The target is a fimbrial assembly protein from Arsenophonus.

Target sequence: MLVGLLIGCTSINKDVDIAIVTRTQLGIAYLSGGNYPAASYHFKKIMLAEPNNGIANLGMAVMMRQQKQPELALKYFKVAMRSSAINNTSMRYYYLDFLCSENIS

Starting antibody Fv, numbered sequentially along each chain: VH: EVQLQQSGAELVRPGASVKLSCTASGFTSTYDFTHWVKQRPEQGLEWIGRIYRKSGDTRYAPKFQDKATITADTSSNTAYLQLSSLTSEDTAVYYCTRYALGFLKITYYWGQGTTLTVSS VL: DIQMTQTTSSLSASLGDRVTISCRASQDLKKLVNWYQQKPDGTVKLLIYYASNLYSGVPSRFSGSGSGTDYSLTISNLEQEDIATYFCQQFLDLVWTFGGGTKVEIK

Folding the sequences together gives this model.
Amino acid sequence: MLVGLLIGCTSINKDVDIAIVTRTQLGIAYLSGGNYPAASYHFKKIMLAEPNNGIANLGMAVMMRQQKQPELALKYFKVAMRSSAINNTSMRYYYLDFLCSENIS
Amino acid sequence: EVQLQQSGAELVRPGASVKLSCTASGFTSTYDFTHWVKQRPEQGLEWIGRIYRKSGDTRYAPKFQDKATITADTSSNTAYLQLSSLTSEDTAVYYCTRYALGFLKITYYWGQGTTLTVSS
Amino acid sequence: DIQMTQTTSSLSASLGDRVTISCRASQDLKKLVNWYQQKPDGTVKLLIYYASNLYSGVPSRFSGSGSGTDYSLTISNLEQEDIATYFCQQFLDLVWTFGGGTKVEIK
């Protein structure tokens, strides 16, 4: 009885949000395949549930930069860079390259 | 770079249990999963289940629900597959594979496989 | 449970041939399909993800297509190193099912 209760409590607290993971998979795949409208759709659905999601915001930033909308791209980059999963040396380099190419201080 | 190292071959008797391991030397923290796959000799690939590294959330194929237990140790970057009540049908190669989503990239890594032989 | 069917278990073709391997699902997969190559030594590698995306480092002679329940892998110019077994795999909701595999041999 006591052992069963401990096991049950541990199991209850460990859920993954499969819907967000699935949309992340689709967003990245569409982006890699060059289908930017479909990628955008999935990233935006993620942000509806998790506004500060690092991967979704980074995906939007990359697409806005490619669509020559640097103000929107900067907005999404700033949110993405607050995520520890995204903010690493390679991403800081990519972000600095963006800032320099758009003359943003 | 990510490398997966699986534990060595096992020779065990029927009725025993075994715990196989899979250790990654590189890692991303965004949606990182370990999947386990069984392949009996001259047979296809069978999915056993997966674990989400961050939370420990698991999912199993129905035929493995009462056979397999998948766990993970985040501090050592290792996932485990425990198989219970072993029979000759459990004789197979077991693969771990790491599936990670991060930095706008989908990444798959496969371990070298671990041979399990269940011998009477 | 989602069933994945590869009706051709083995095929033989000549070097340079165009080879197409089929995979059918029991339900709409929304293109959440991968293709894997397993060499005779047991090594498994991803070739195609999300039905049609070429994985990094995979030769361009490999391509994937399909939607709904029907998917295919094509090798446009069969080479000696393509002797392997090819598996389709669905990953809807992070639950995997593999097809039975198609072994490709060269005449």
């Amino acid at each position: 009885m006591l052992v069963g209760l401990l096991i049950g409590c541990t199991s209850i607290n460990k859920d993954v949000d499969i819907a967000i993971v699935t949309r992340t998979q689709l967003g990245i795949a569409y982006l890699s395949g060059g289908n930017y409208p479909a990628a955008s759709y999935h990233f935006k659905k993620i942000m509806l549930a998790e506004p500060n999601n690092g991967i979704a915001n980074l995906g939007m930033a990359v697409m806005m930069r490619q669509q020559k909308q640097p103000e929107l791209a900067l907005k999404y980059f700033k949110v993405a860079m607050r995520s520890s999963a995204i903010n690493n040396t390679s991403m800081r380099y990519y972000y600095l390259d963006f800032l320099c190419s758009e003359n943003i201080s | 770079e990510v490398q997966l190292q699986q534990s060595g071959a096992e020779l065990v008797r029927p009725g025993a249990s075994v715990k196989l391991s899979c250790t990654a030397s590189g890692f991303t923290s965004t949606y990182d999963f370990t999947h386990w796959v069984k392949q009996r000799p001259e047979q296809g690939l069978e999915w056993i289940g997966r674990i989400y590294r961050k939370s420990g959330d698991t999912r199993y194929a129905p035929k493995f629900q009462d056979k397999a237990t998948i766990t993970a140790d985040t501090s050592s970057n290792t996932a485990y597959l425990q198989l219970s009540s072993l029979t000759s049908e459990d004789t197979a190669v077991y693969y771990c594979t790491r599936y990670a989503l991060g930095f706008l990239k989908i990444t798959y890594y496969w371990g070298q496989g671990t041979t399990l032989t269940v011998s009477s | 449970d989602i069933q994945m069917t590869q009706t051709t278990s083995s095929l033989s073709a000549s070097l340079g041939d165009r080879v197409t391997i089929s995979c059918r699902a029991s339900q709409d997969l929304k293109k959440l399909v991968n293709w894997y190559q397993q060499k005779p030594d047991g090594t498994v590698k991803l070739l195609i993800y999300y039905a049609s995306n070429l994985y990094s480092g995979v030769p361009s002679r490999f391509s994937g297509s399909g939607s709904g329940t029907d998917y295919s892998l094509t090798i446009s110019n069969l080479e000696q190193e393509d002797i392997a077994t090819y598996f389709c795999q669905q990953f809807l909701d992070l639950v995997w099912t593999f097809g039975g595999g198609t072994k490709v041999e060269i005449k």

All structures here are modeled, and every effect on binding is a prediction, not a measurement.

## Mutant 1

Is the heavy-chain S55N/light-chain N53Q mutant a weaker or stronger partner for the target? Weaker, the prediction suggests.

In CDR-L2, the longer Q53 rests against target S32 and G33 but gives up asparagine's hydrogen bond to the target A29 backbone. In CDR-H2, N55 only grazes target K14 and D17, where serine had no steady contact. Light-chain L94 also leaves target V21.

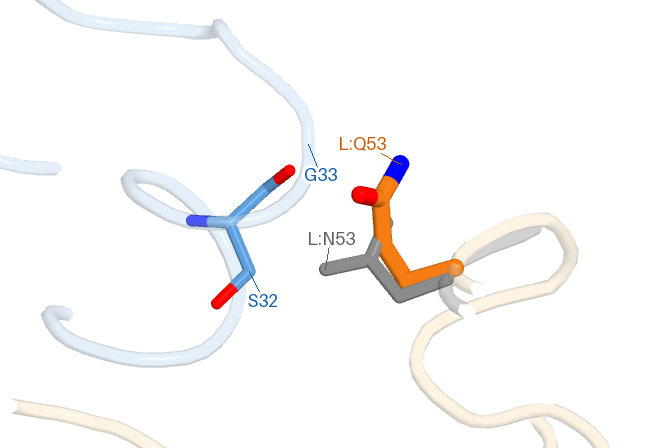
Light-chain N53Q near target S32 and G33, with the old binder overlaid on the new pose (old side chain gray, new orange, target blue). The close-ups each come from a single predicted structure, whose polar contacts are dashed; some don't hold up in repeat predictions, and the text doesn't count them.

## Mutant 2

Is heavy-chain R59K/L104Y an upgrade? No, a predicted downgrade.

L104 in CDR-H3 nestles among target L31, L58, G59 and V62. Tyrosine keeps only V62, perhaps because it is too bulky and polar for this hydrophobic patch. The pose shifts, and heavy-chain F103 takes over target L31 and L58. K59 also loses arginine's faint contact with target I18.

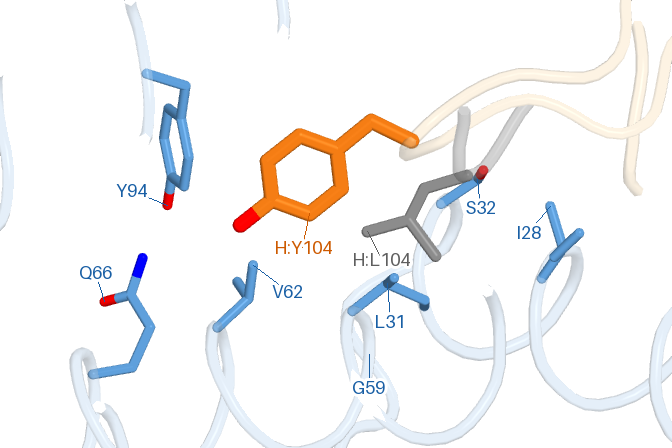
Heavy-chain L104Y with target residues including L31, G59 and V62.

## Mutant 3

How does heavy-chain A100I/light-chain F91N affect complex formation? Complex formation is predicted to be favored, and this mutant becomes the baseline.

In CDR-L3, F91 merely packs against target Q25, whereas N91 hydrogen-bonds to it. An amide plausibly suits glutamine better than a nonpolar ring does. Heavy-chain position 100 has no steady target contact before or after, though an indirect contribution remains possible.

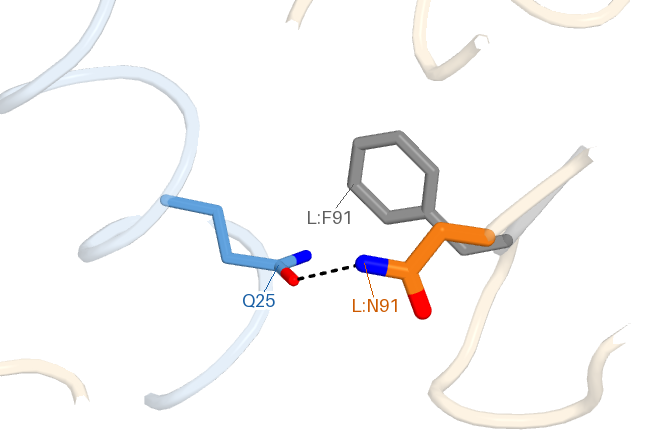
Light-chain F91N beside target Q25.

## Mutant 4

Does heavy-chain Y31F/light-chain D93N make a weaker or stronger partner? A weaker one, by prediction.

In CDR-H1, phenylalanine preserves tyrosine's packing against target V21 and I55, but has no hydroxyl for hydrogen bonding. Light-chain N93 loses aspartate's glancing contacts with target I18 and T22, and heavy-chain I106 leaves target I28. None of these small changes clearly explains the decline.

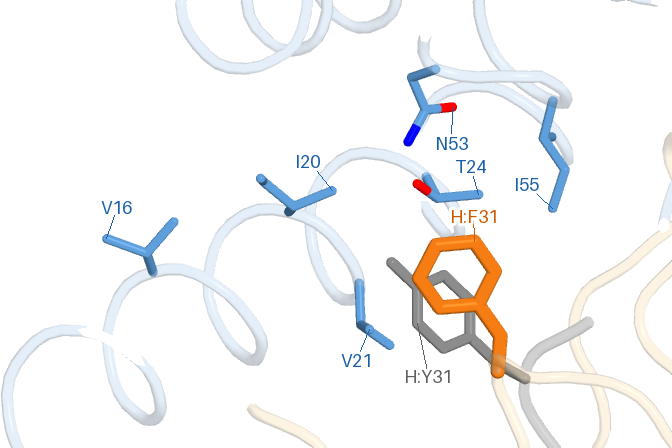
Heavy-chain Y31F with target residues including V21, N53 and I55.

## Mutant 5

Is heavy-chain S55N/light-chain N53Q an upgrade on the current baseline? No, more of a sidegrade in the prediction.

Light-chain Q53 again forfeits the backbone hydrogen bond to target A29. This time, heavy-chain N55 trades serine's packing on target K14 for a hydrogen bond to target D17, which also gains a salt bridge from heavy-chain K54. These gains may offset the loss, so the same pair can fare differently in a new background.

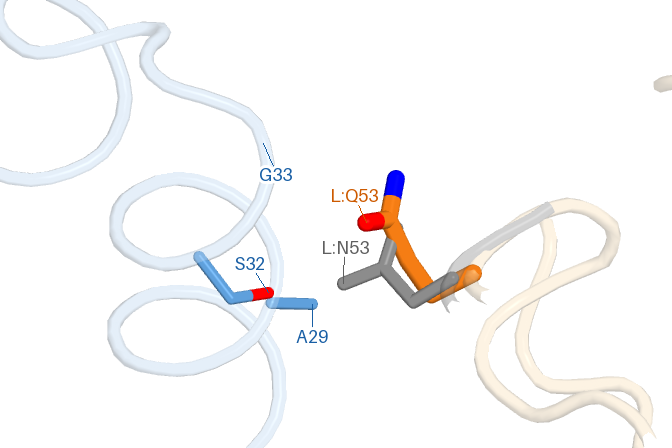
Light-chain N53Q near target A29, S32 and G33.

## Mutant 6

What does heavy-chain R53L/S55N do to complex formation? It is predicted to leave it about the same.

Neither arginine nor leucine at position 53 holds a target contact. N55 replaces serine's packing on target K14 with light touches on N13, K14 and D17. This part of CDR-H2 seems to tolerate some change.

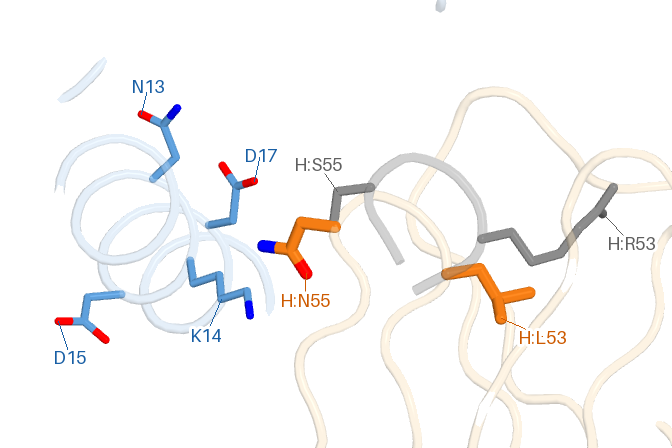
Heavy-chain R53L/S55N near target N13, K14, D15 and D17.

## Mutant 7

Is the heavy-chain R50P/I106T mutant a weaker or stronger partner? It is predicted to be weaker.

I106 in CDR-H3 packs against target I28, which the smaller, polar threonine hardly reaches. P50 loses arginine's slight contact with target I18 and may strain the backbone at the base of CDR-H2. The pose shifts, with heavy-chain F103 displacing L104 from target L31, L58 and G59.

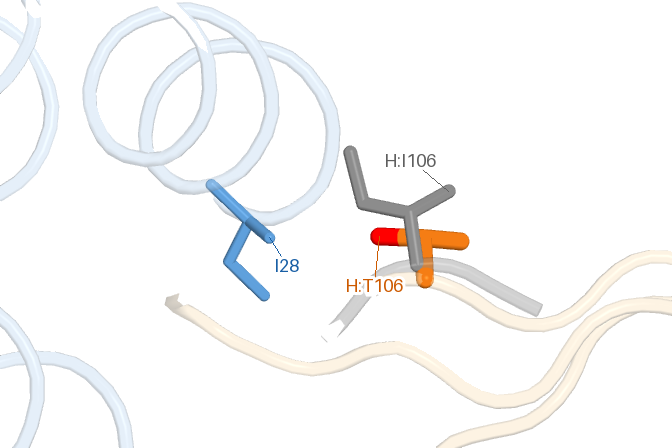
Heavy-chain I106T near target I28, with the old binder overlaid on the new pose.

## Mutant 8

Is heavy-chain L101R/light-chain L94A an upgrade? No, a large predicted downgrade.

The mutant has no reliable modeled pose. In the baseline, heavy-chain L101 packs against target T24 and Q25, and light-chain L94 against V21 on the same helix. Arginine may bring an unwelcome charge into this snug region, while alanine probably leaves a gap. Either could be responsible.

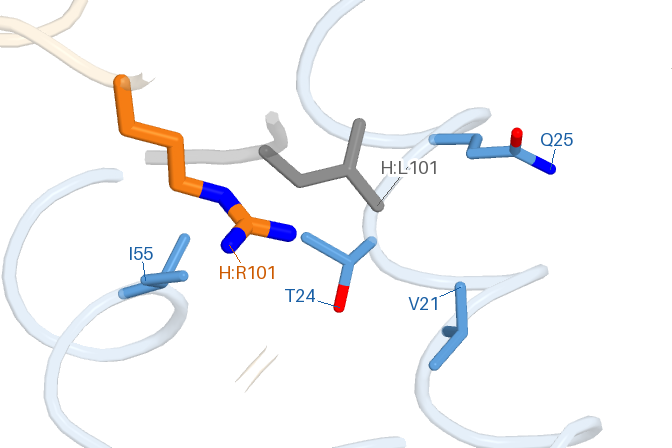
Heavy-chain L101R, overlaid on the earlier pose, near target V21, T24, Q25 and I55.

## Mutant 9

How does heavy-chain S55E/light-chain D93E affect complex formation? Complex formation is predicted to be strongly disfavored.

Heavy-chain S55 packs against target K14, but in the shifted pose E55 lies near the like-charged target E50. Light-chain E93 loses the faint contacts with target I18 and T22. Heavy-chain K54 gains a salt bridge to target E50, yet heavy-chain Y99 and L101 both release target Q25, which may be the greater cost.

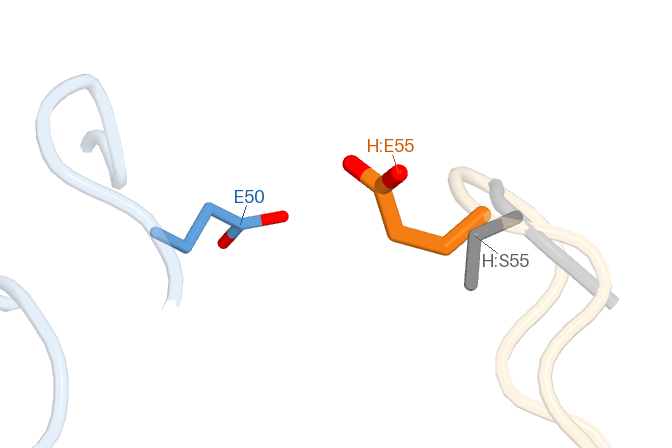
Heavy-chain S55E near target E50, with the old binder overlaid on the new pose.

## Mutant 10

Does light-chain N53T/L94A make a weaker or stronger partner? Much weaker, the prediction indicates.

No dependable pose emerges. Threonine may be too short to reproduce N53's hydrogen bond to the target A29 backbone, and alanine removes most of the side chain that covers target V21. Both L94A mutants fare very poorly, which casts suspicion on that substitution without isolating it.

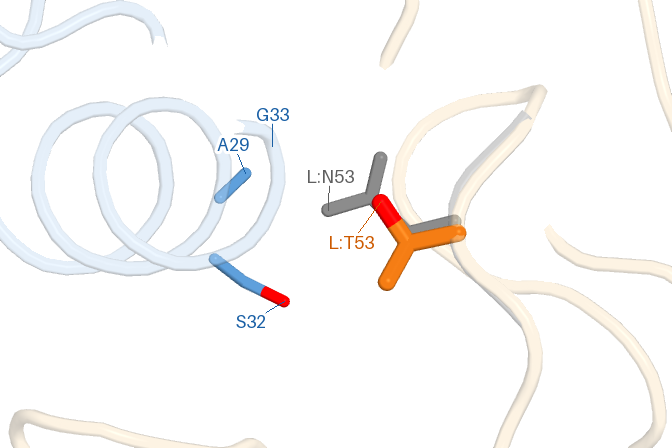
Light-chain N53T, overlaid on the earlier pose, near target A29, S32 and G33.

## Mutant 11

Is heavy-chain Y31V/Y52F an upgrade? No, it is predicted to be a steep downgrade.

The modeled placement is again uncertain. Y31 spans target V21 and I55, a reach that valine probably cannot match. Y52 has no steady target contact in the baseline, so losing the ring at position 31 is the likelier cause.

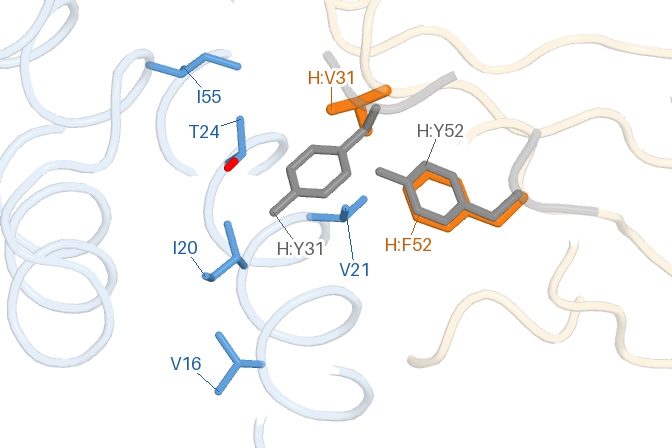
Heavy-chain Y31V/Y52F with target residues including V21, T24 and I55.

## Mutant 12

What does heavy-chain I106V/light-chain N53M do to complex formation? It is predicted to leave it largely unaffected.

Heavy-chain V106 loses contact with target I28, and light-chain M53 loses the hydrogen bond to target A29. The pose shifts, and heavy-chain L104 leaves target L31, L58 and G59. Heavy-chain F103 may compensate by settling on target I28, L31 and I55. Neither original side chain seems indispensable.

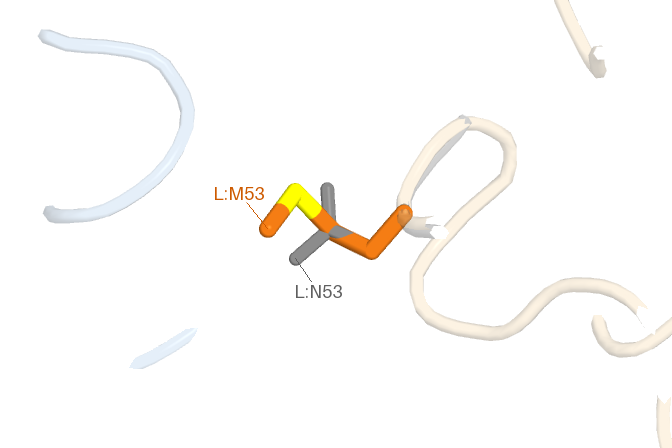
Light-chain N53M, with the old binder overlaid on the new pose and no target residue close enough to show.

## Mutant 13

Is the heavy-chain Y108I/light-chain K31L mutant a weaker or stronger partner? Far stronger, by prediction, and it becomes the baseline.

In CDR-L1, K31 has no steady contact, whereas leucine packs against target A29 and Y30, a surface suited to a nonpolar side chain. Light-chain K30 and L32 gain packing on target L26 and Q25, respectively, and heavy-chain K54 forms a salt bridge with target D17.

Meanwhile, light-chain Y50 releases target Y30, and heavy-chain I106 releases target I28. Heavy-chain position 108 has no steady contact either way. K31L offers the more direct explanation, but it is not tested alone.

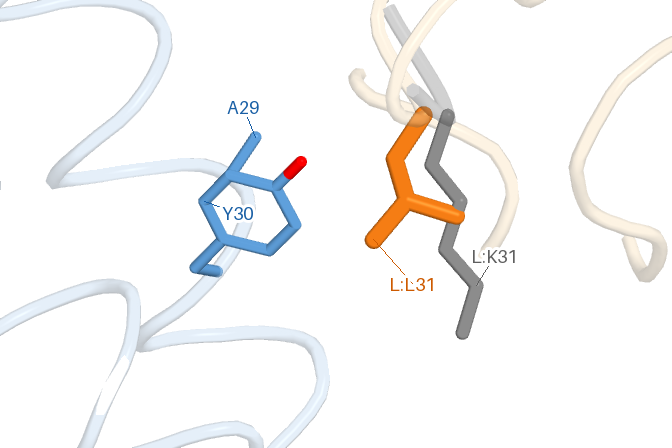
Light-chain K31L beside target A29 and Y30, with the old binder overlaid on the new pose.

## Mutant 14

Is heavy-chain Y99Q/L101I an upgrade? No, a predicted sidegrade.

In CDR-H3, Q99 keeps tyrosine's hydrogen bond to target Q25 but not its packing. I101 still packs against Q25 while losing target T24. Light-chain Y50 adds a hydrogen bond to target Q25, possibly balancing these losses.

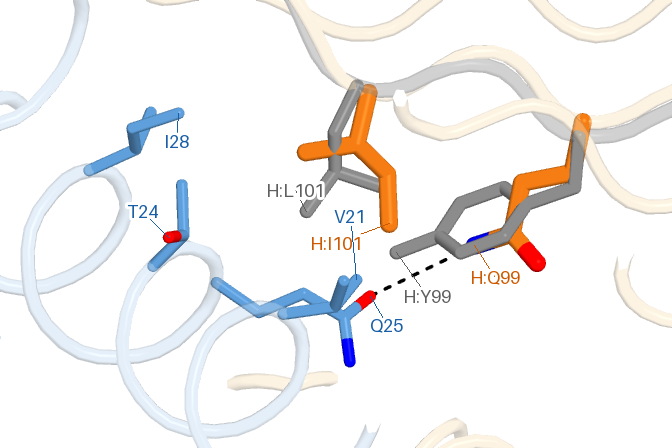
Heavy-chain Y99Q/L101I near target V21, T24, Q25 and I28.

## Mutant 15

How does heavy-chain S55N/light-chain V33L affect complex formation? Little change is predicted, so the baseline stays.

Heavy-chain N55 keeps serine's packing on target K14 and adds hydrogen bonds to K14 and D17, while heavy-chain Y52 gains contact with target V21. Light-chain position 33 has no steady contact with either side chain. The contacts do not explain why these additions bring no gain.

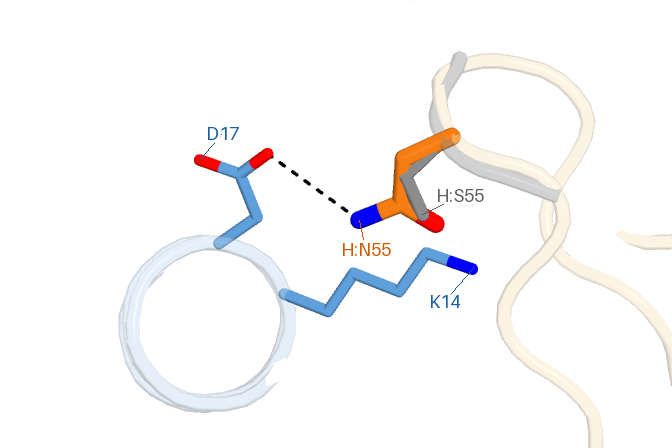
Heavy-chain S55N beside target K14 and D17.

## What this target wants

The best design is mutant 13, which carries heavy-chain A100I/Y108I and light-chain K31L/F91N. It has a confidently modeled interface and is predicted to bind far better than the start.

Final sequence: VH: EVQLQQSGAELVRPGASVKLSCTASGFTSTYDFTHWVKQRPEQGLEWIGRIYRKSGDTRYAPKFQDKATITADTSSNTAYLQLSSLTSEDTAVYYCTRYILGFLKITIYWGQGTTLTVSS VL: DIQMTQTTSSLSASLGDRVTISCRASQDLKLLVNWYQQKPDGTVKLLIYYASNLYSGVPSRFSGSGSGTDYSLTISNLEQEDIATYFCQQNLDLVWTFGGGTKVEIK

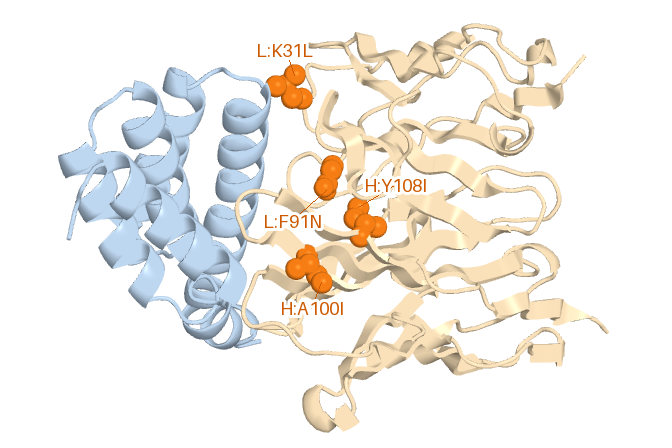
The final complex, with the target pale blue, the binder pale orange and side chains that differ from the start as orange spheres.

The predictions favor hydrogen-bonding partners for target Q25, at light-chain N91 and heavy-chain Y99 (or Q99), surrounded by nonpolar packing. That packing comes from leucine or isoleucine at heavy-chain 101, tyrosine at heavy-chain 31 against target V21 and I55, and leucines at light-chain 94 against target V21 and light-chain 31 against target A29 and Y30. Heavy-chain L104 covers the patch around target L58 and V62, with heavy-chain F103 against target M91. At the edge, heavy-chain K54 complements target D17, and a small neutral residue suits heavy-chain 55.

Because substitutions come in pairs, the cautions are inferences. The predictions argue against shrinking heavy-chain Y31 or light-chain L94, placing a charge at heavy-chain 101 or an acid at heavy-chain 55, and putting a bulky polar ring at heavy-chain 104.